A tryptophan on one of the target's helices offers a broad aromatic face to a binder, with a methionine and a phenylalanine nearby and charged side chains around them. The target is a DksA C4-type domain-containing protein from Rhizobiaceae, and its partner is an 85-residue helical minibinder. All structures and binding effects here come from computation, with nothing measured at the bench.

Target sequence: MTPTIDHLPKGWQPLAQEFVEKTEREFRGIVITNLSAKSGWLSVDIDKNTVRMQDFWRATKLCEGLSSTSWNVCVECGSHHAEQRPGHIMPICDDCLN

Starting binder: MVQEIIDRIDNLMDDFVDEMFGEDGEGLSRADMRRIAEDLLADAEALVKELEEEAAAEGDNSKRVILMLKMADSMIDYVRSQLNS

A model of the two together, with the target as the first chain:
């Protein structure tokens, strides 16, 4: 439907690209249906019908690992030293904030 | 402790995969596979409730709790949907 990575904040695009490449490499036939910026973190949806039961727990942990990582990644520059701050929905590092 | 319950959920799910799809799962009947999955669902739902209760008692609203609850619910729903198909 849409170019899921191009619509993400600029600083998160490399992180999302690496996730897609790793996920497709590790889980043959998996379909990622959505990547979106929600409430301060990067959220991912997968098509459960493309994941074997034996792989599902590991796939789920990989997806939530992306969300956890994005918590501290600057939406502007991709620095891993960003934080969510009062008044800011999305994580931003000190350099980009100023 | 909240972290201990989180680890127990992770271990439960890993053990399920080993039991169902590891070498120990060779020769499982359809009835055995259904029983193992139903036992997982019961055990997982109990641990999820335990995690919710312990997190509330400690006032723990951390992301690790939120993410584990989401992951466990997703796995429970997935396994249940596979049993019904």
């Amino acid at each position: 439907m849409t170019p899921t990575i191009d619509h993400l904040p600029k600083g998160w695009q490399p992180l999302a690209q690496e996730f897609v490449e790793k996920t497709e490499r590790e889980f043959r036939g998996i379909v990622i249906t959505n990547l979106s910026a929600k409430s301060g973190w990067l959220s991912v949806d997968i098509d459960k019908n493309t994941v074997r039961m034996q792989d599902f727990w590991r796939a789920t942990k990989l997806c939530e690992g992306l969300s956890s990582t994005s918590w501290n990644v600057c939406v502007e520059c991709g620095s891993h030293h960003a934080e969510q701050r009062p008044g800011h929905i999305m994580p931003i590092c000190d350099d980009c904030l100023n | 402790m909240v972290q201990e319950i989180i680890d127990r959920i992770d271990n439960l799910m890993d053990d399920f995969v080993d039991e169902m799809f590891g070498e120990d799962g060779e020769g499982l009947s359809r009835a055995d596979m259904r029983r193992i999955a139903e036992d997982l669902l019961a055990d997982a739902e109990a641990l999820v409730k335990e995690l919710e209760e312990e997190a509330a008692a400690e006032g723990d609203n951390s992301k690790r709790v939120i993410l584990m609850l989401k992951m466990a619910d997703s796995m429970i729903d997935y396994v249940r949907s596979q049993l019904n198909s």

That tryptophan is W57, and the binder meets the site with helices 1 and 3. Each step is compared with the baseline, the best design so far.

## Step 1: D32E/K70M

Binder D32, on helix 2, has no lasting target contact, while K70, on helix 3, forms a salt bridge with target E64. Introducing D32E/K70M is predicted to leave affinity about the same, so the baseline stays. E32 remains out of contact and M70 only grazes target W41, suggesting that this bridge is dispensable.

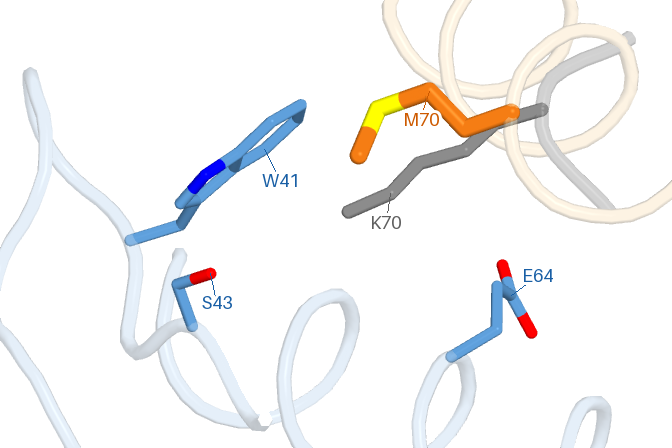
K70M with target W41, S43 and E64; the old side chain is gray, the new one orange and target residues blue. Each close-up shows one of several predicted models, with close polar atoms joined by dashes; the text counts only contacts that most of the models share.

## Step 2: K70Y/Y78I

Alongside K70, this step changes binder Y78 on helix 3, which rests against target K48, M53 and F56 and hydrogen-bonds to the backbone of V51 and M53. Under this variant, the modelled interaction is disfavoured, and the pair is dropped. Y70 loses the salt bridge, and I78 retains only M53 and F56. Either loss could contribute.

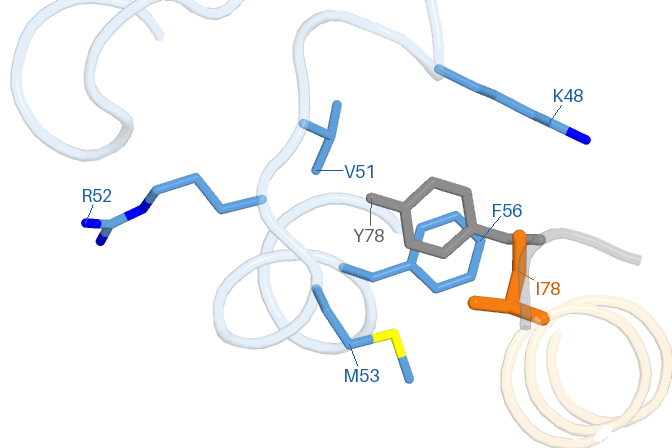
Y78I with target K48, V51, M53 and F56.

## Step 3: M68K/S81D

On binder helix 3, M68 lies against target W57 and S81 has no stable contact. With these replacements, the complex is expected to form more readily, making this the new baseline. K68 pairs with target E64 and D81 with target K48, so complementary charge plausibly helps. Binder D14 also takes over from D10 in hydrogen-bonding to W57.

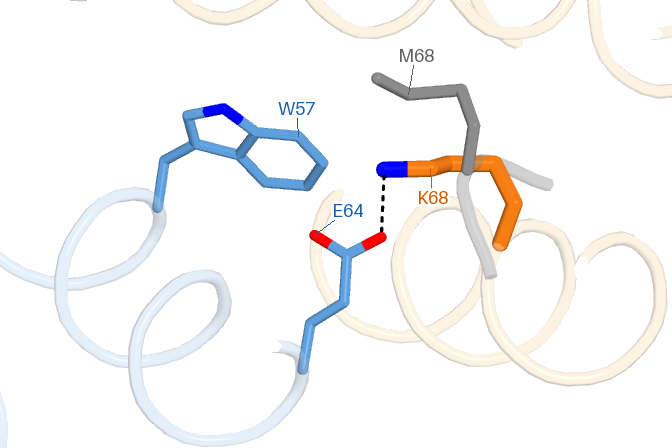
M68K with target W57 and E64.

## Step 4: M33K

Binder M33 sits on helix 2 without a steady target contact. Introducing M33K keeps predicted affinity about level, and the baseline holds. The lysine finds no partner either, which probably explains the indifference.

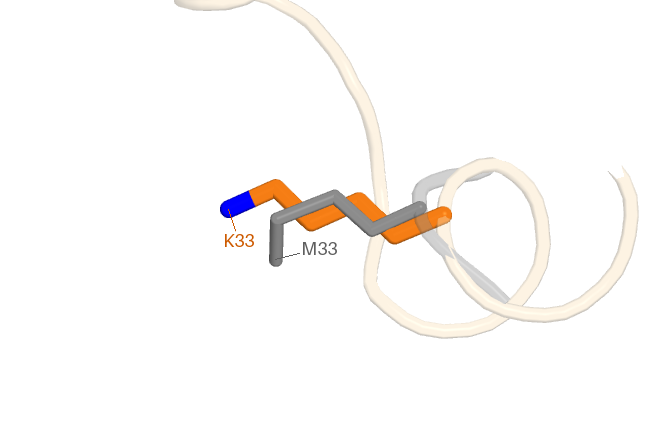
M33K, with no target residue close enough to draw.

## Step 5: F16I/R64F/L67S

Binder F16, on helix 1, touches target M53. On helix 3, R64 brushes target W71, and L67 nestles against target W41, E64, S67 and W71. Under this variant, the computed interaction is strongly disfavoured, and it is discarded. F64 gains target W41, S68 and W71, but I16 loses M53, the new serine keeps only W41, and binder D81 loses its bridge. The added aromatic apparently cannot offset those losses.

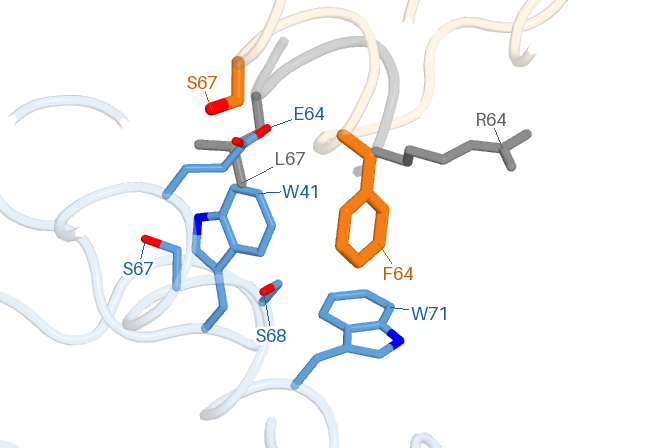
L67S and R64F with target W41, E64, S67, S68 and W71.

## Step 6: A44G/I66K/M71A

Binder A44, on helix 2, makes no lasting contact. On helix 3, I66 touches target W41, and M71 spans target W57, T60, K61 and E64. With all three replaced, the complex is predicted to form more readily, and they join the baseline. G44 stays clear, K66 skims W41 and A71 touches only W57, while binder L67 gains target S68. The helix may settle better, though the contacts give no clear explanation.

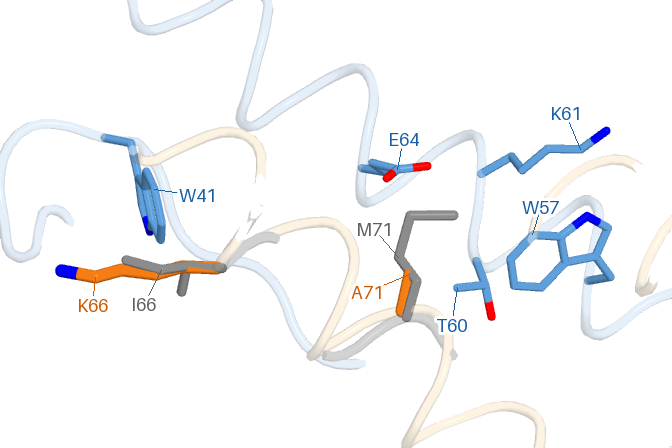
M71A and I66K with target W41, W57, T60, K61 and E64.

## Step 7: L67H/Y78F

Binder L67 now contacts target E64, S67, S68 and W71, while Y78 retains its backbone hydrogen bonds. Introducing L67H/Y78F sharply lowers predicted affinity, so neither is kept. H67 touches target W41 and S67 and hydrogen-bonds to W71, and F78 lacks the hydroxyl for the backbone bonds. A polar ring may suit the leucine's spot poorly, but the two effects are not separated.

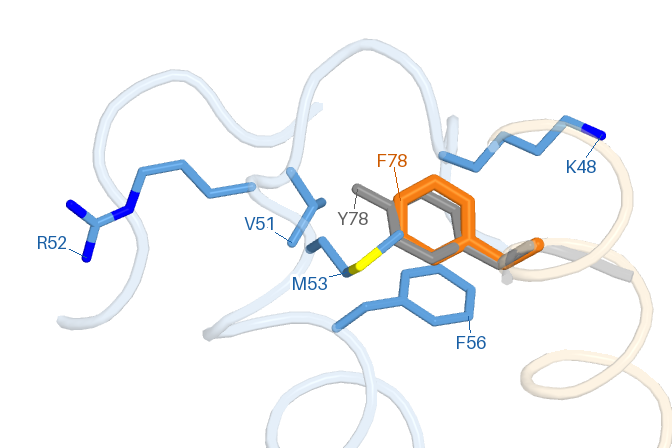
Y78F with target K48, V51, R52, M53 and F56.

## Step 8: L67Y/K70Y

Binder L67 has the same neighbours, and K70 now bonds to target D45 and the V44 backbone. Under the double tyrosine variant, the modelled interaction is heavily disfavoured, and the baseline stands. Y67 touches only target W41 and E64, and Y70 loses both polar links. The rings may be too bulky here.

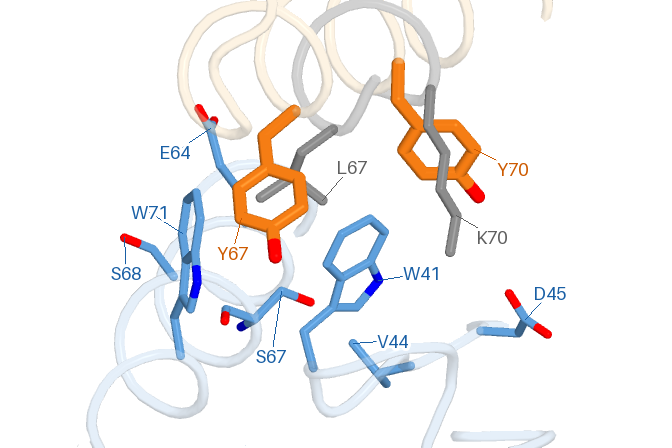
L67Y and K70Y with target W41, V44, D45, E64 and W71.

## Step 9: F21L/R64E

Binder F21, on helix 1, covers target M53 and Q54, while R64 just reaches target W71. If the binder takes both replacements, the complex is expected to form less readily, so they are set aside. L21 keeps only Q54, the new glutamate has no steady partner, and binder L67 loses target E64 and W71. Thinner packing at either end could be responsible.

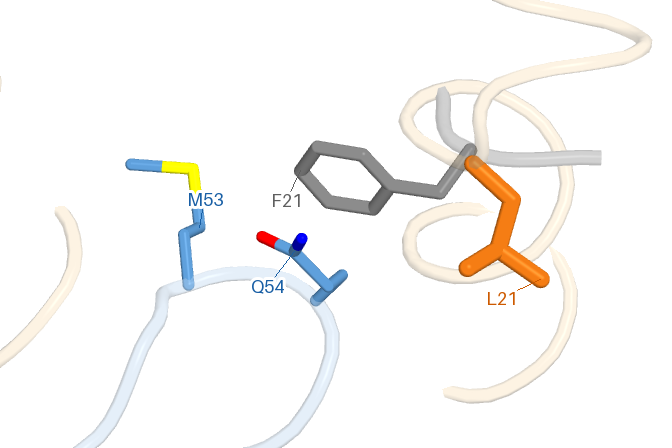
F21L with target M53 and Q54.

## Step 10: K63L

Binder K63, on helix 3, lies against target W41 and W71. Introducing K63L raises predicted affinity and gives a new baseline. Leucine touches the same two tryptophans, probably offering them a better hydrophobic surface without bringing a charge along.

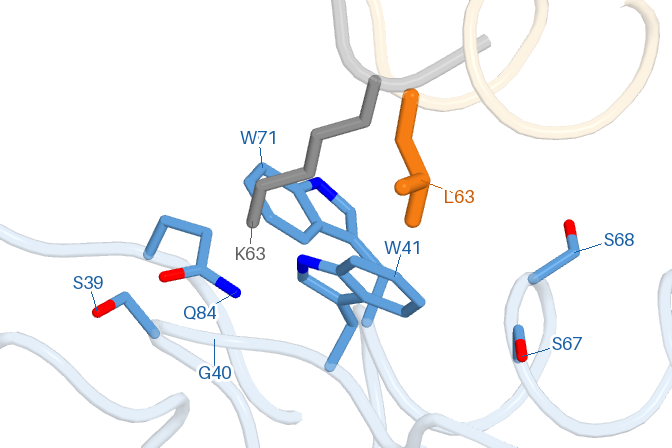
K63L with target W41, W71 and their neighbours.

## Step 11: F21Y/K66M/K68E

Binder F21 contacts target M53 and Q54, K66 leans on target W41, and K68 pairs with target E64. Under this variant, the computed interaction is disfavoured, and it is not retained. Y21 and M66 keep their partners. E68 bridges to target K61 but sits near the like-charged E64, and binder D14 loses its bonds to target W57 and K61. The charge reversal is a plausible culprit, though it is not tested alone.

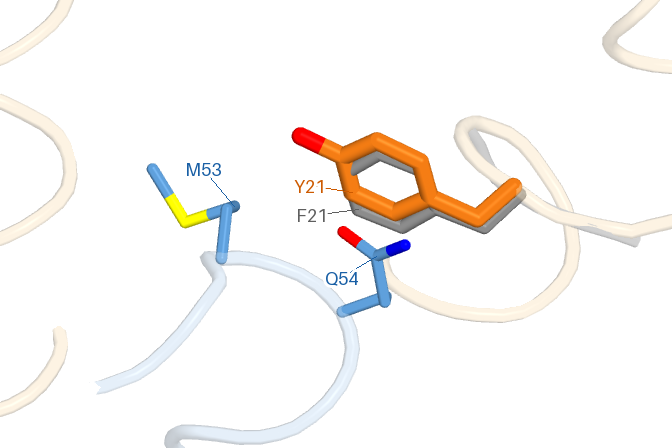
F21Y with target M53 and Q54.

## Step 12: Y78M

Binder Y78 lies against target K48, R52, M53 and F56, with hydrogen bonds to the V51 and M53 backbone. With methionine there, the complex is predicted to form about as readily, and tyrosine stays. M78 keeps K48, M53 and F56, and binder V79 picks up M53. Packing can apparently make up for the hydrogen bonds, which casts more suspicion on L67H in step 7.

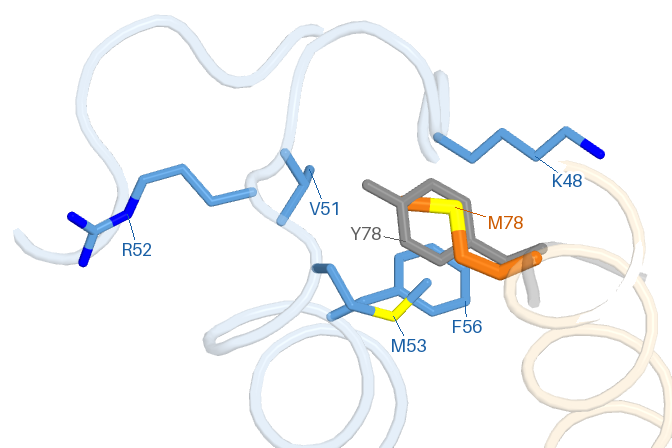
Y78M with target K48, V51, R52, M53 and F56.

## Step 13: A71V

Binder A71 touches only target W57. Introducing A71V lowers predicted affinity, so alanine remains. Valine adds target T60 and E64, but binder D10 now sits near the like-charged E64. That repulsion, or valine's branching close to the helix backbone, may outweigh the added contact.

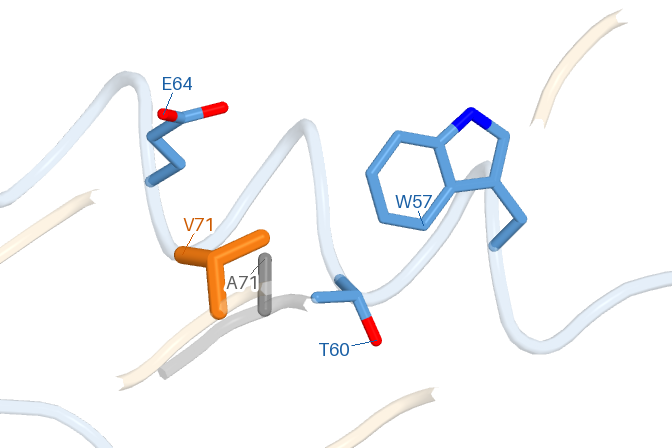
A71V with target W57, T60 and E64.

## Step 14: I9V/F16L

On binder helix 1, I9 grazes target W57 and F16 meets target M53. Under this variant, the modelled interaction is disfavoured, and the baseline is unchanged. Both smaller side chains lose contact, probably for lack of reach, although binder M20 now touches M53.

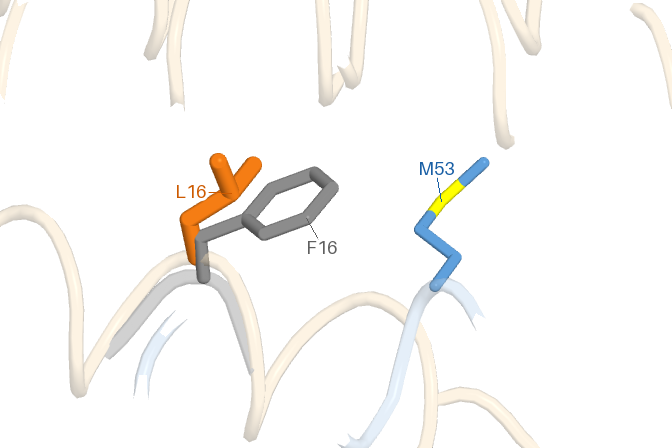
F16L with target M53.

## Step 15: L63M/L67N/S74L

On binder helix 3, L63 contacts target W41 and W71, L67 target W41, S67 and S68, and S74 target F56. With these replacements, the complex is expected to form less readily, and none is adopted. M63 adds S68, and L74 keeps F56 while binder M75 loses it. N67 trades the leucine's partners for target E64, hydrogen-bonding to its backbone. Lost hydrophobic packing may again be the cost.

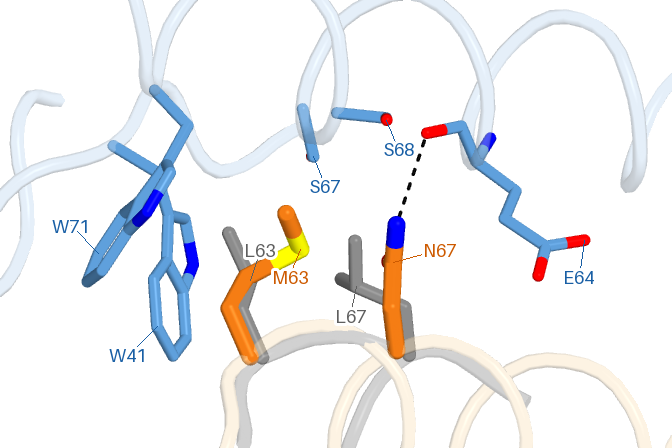
L63M and L67N with target W41, E64, S67, S68 and W71.

## Step 16: F21L/A71R

Binder F21 covers target M53 and Q54, and A71 touches target W57. Introducing F21L/A71R leaves predicted affinity roughly unchanged, so the baseline stays. R71 stretches across target W57, T60, K61 and E64, adding hydrogen bonds and a bridge to E64. Meanwhile L21 loses M53 and binder D14 loses its bridge to K61. Gains and losses may cancel, but position 71 evidently can hold a long side chain.

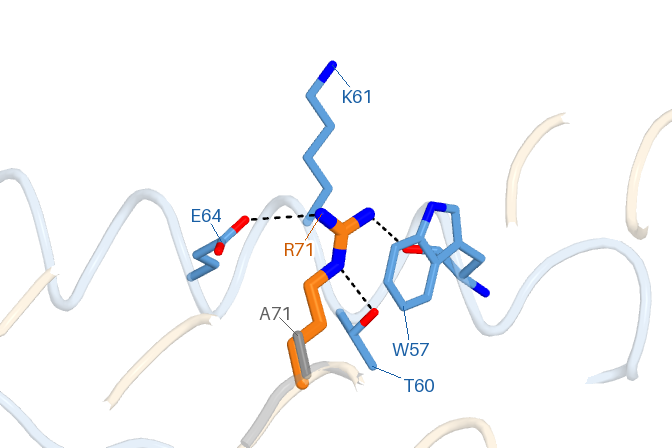
A71R with target W57, T60, K61 and E64.

## What the target wants

The best design comes from step 10 and carries A44G/K63L/I66K/M68K/M71A/S81D. Its predicted binding is far better than the starting binder's, with a confidently modelled interface.

Final binder: MVQEIIDRIDNLMDDFVDEMFGEDGEGLSRADMRRIAEDLLADGEALVKELEEEAAAEGDNSLRVKLKLKAADSMIDYVRDQLNS

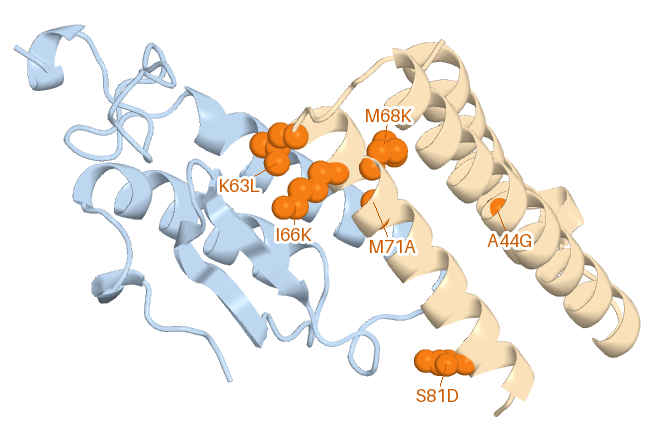
The final complex, with the target pale blue, the binder pale orange and side chains that differ from the start as orange spheres.

The predictions favour hydrophobic cover on two patches. Target W41 and W71 suit leucine at binder 63, with L67 alongside on W41. Target M53, F56 and W57 are covered by binder M13, F16, F21, M75 and Y78, with methionine also tolerated at 78. Alanine at binder 71 fits against W57.

Around these patches, the favoured design matches charges: binder K68 with target E64, D81 with K48, K70 with D45, and D14 with K61.

The predictions argue against valine at binder 71. They also caution against polar or aromatic residues at 67, smaller side chains at 16 and an acid at 68, though these appear only alongside other replacements. Extra contacts alone do not guarantee better predicted binding.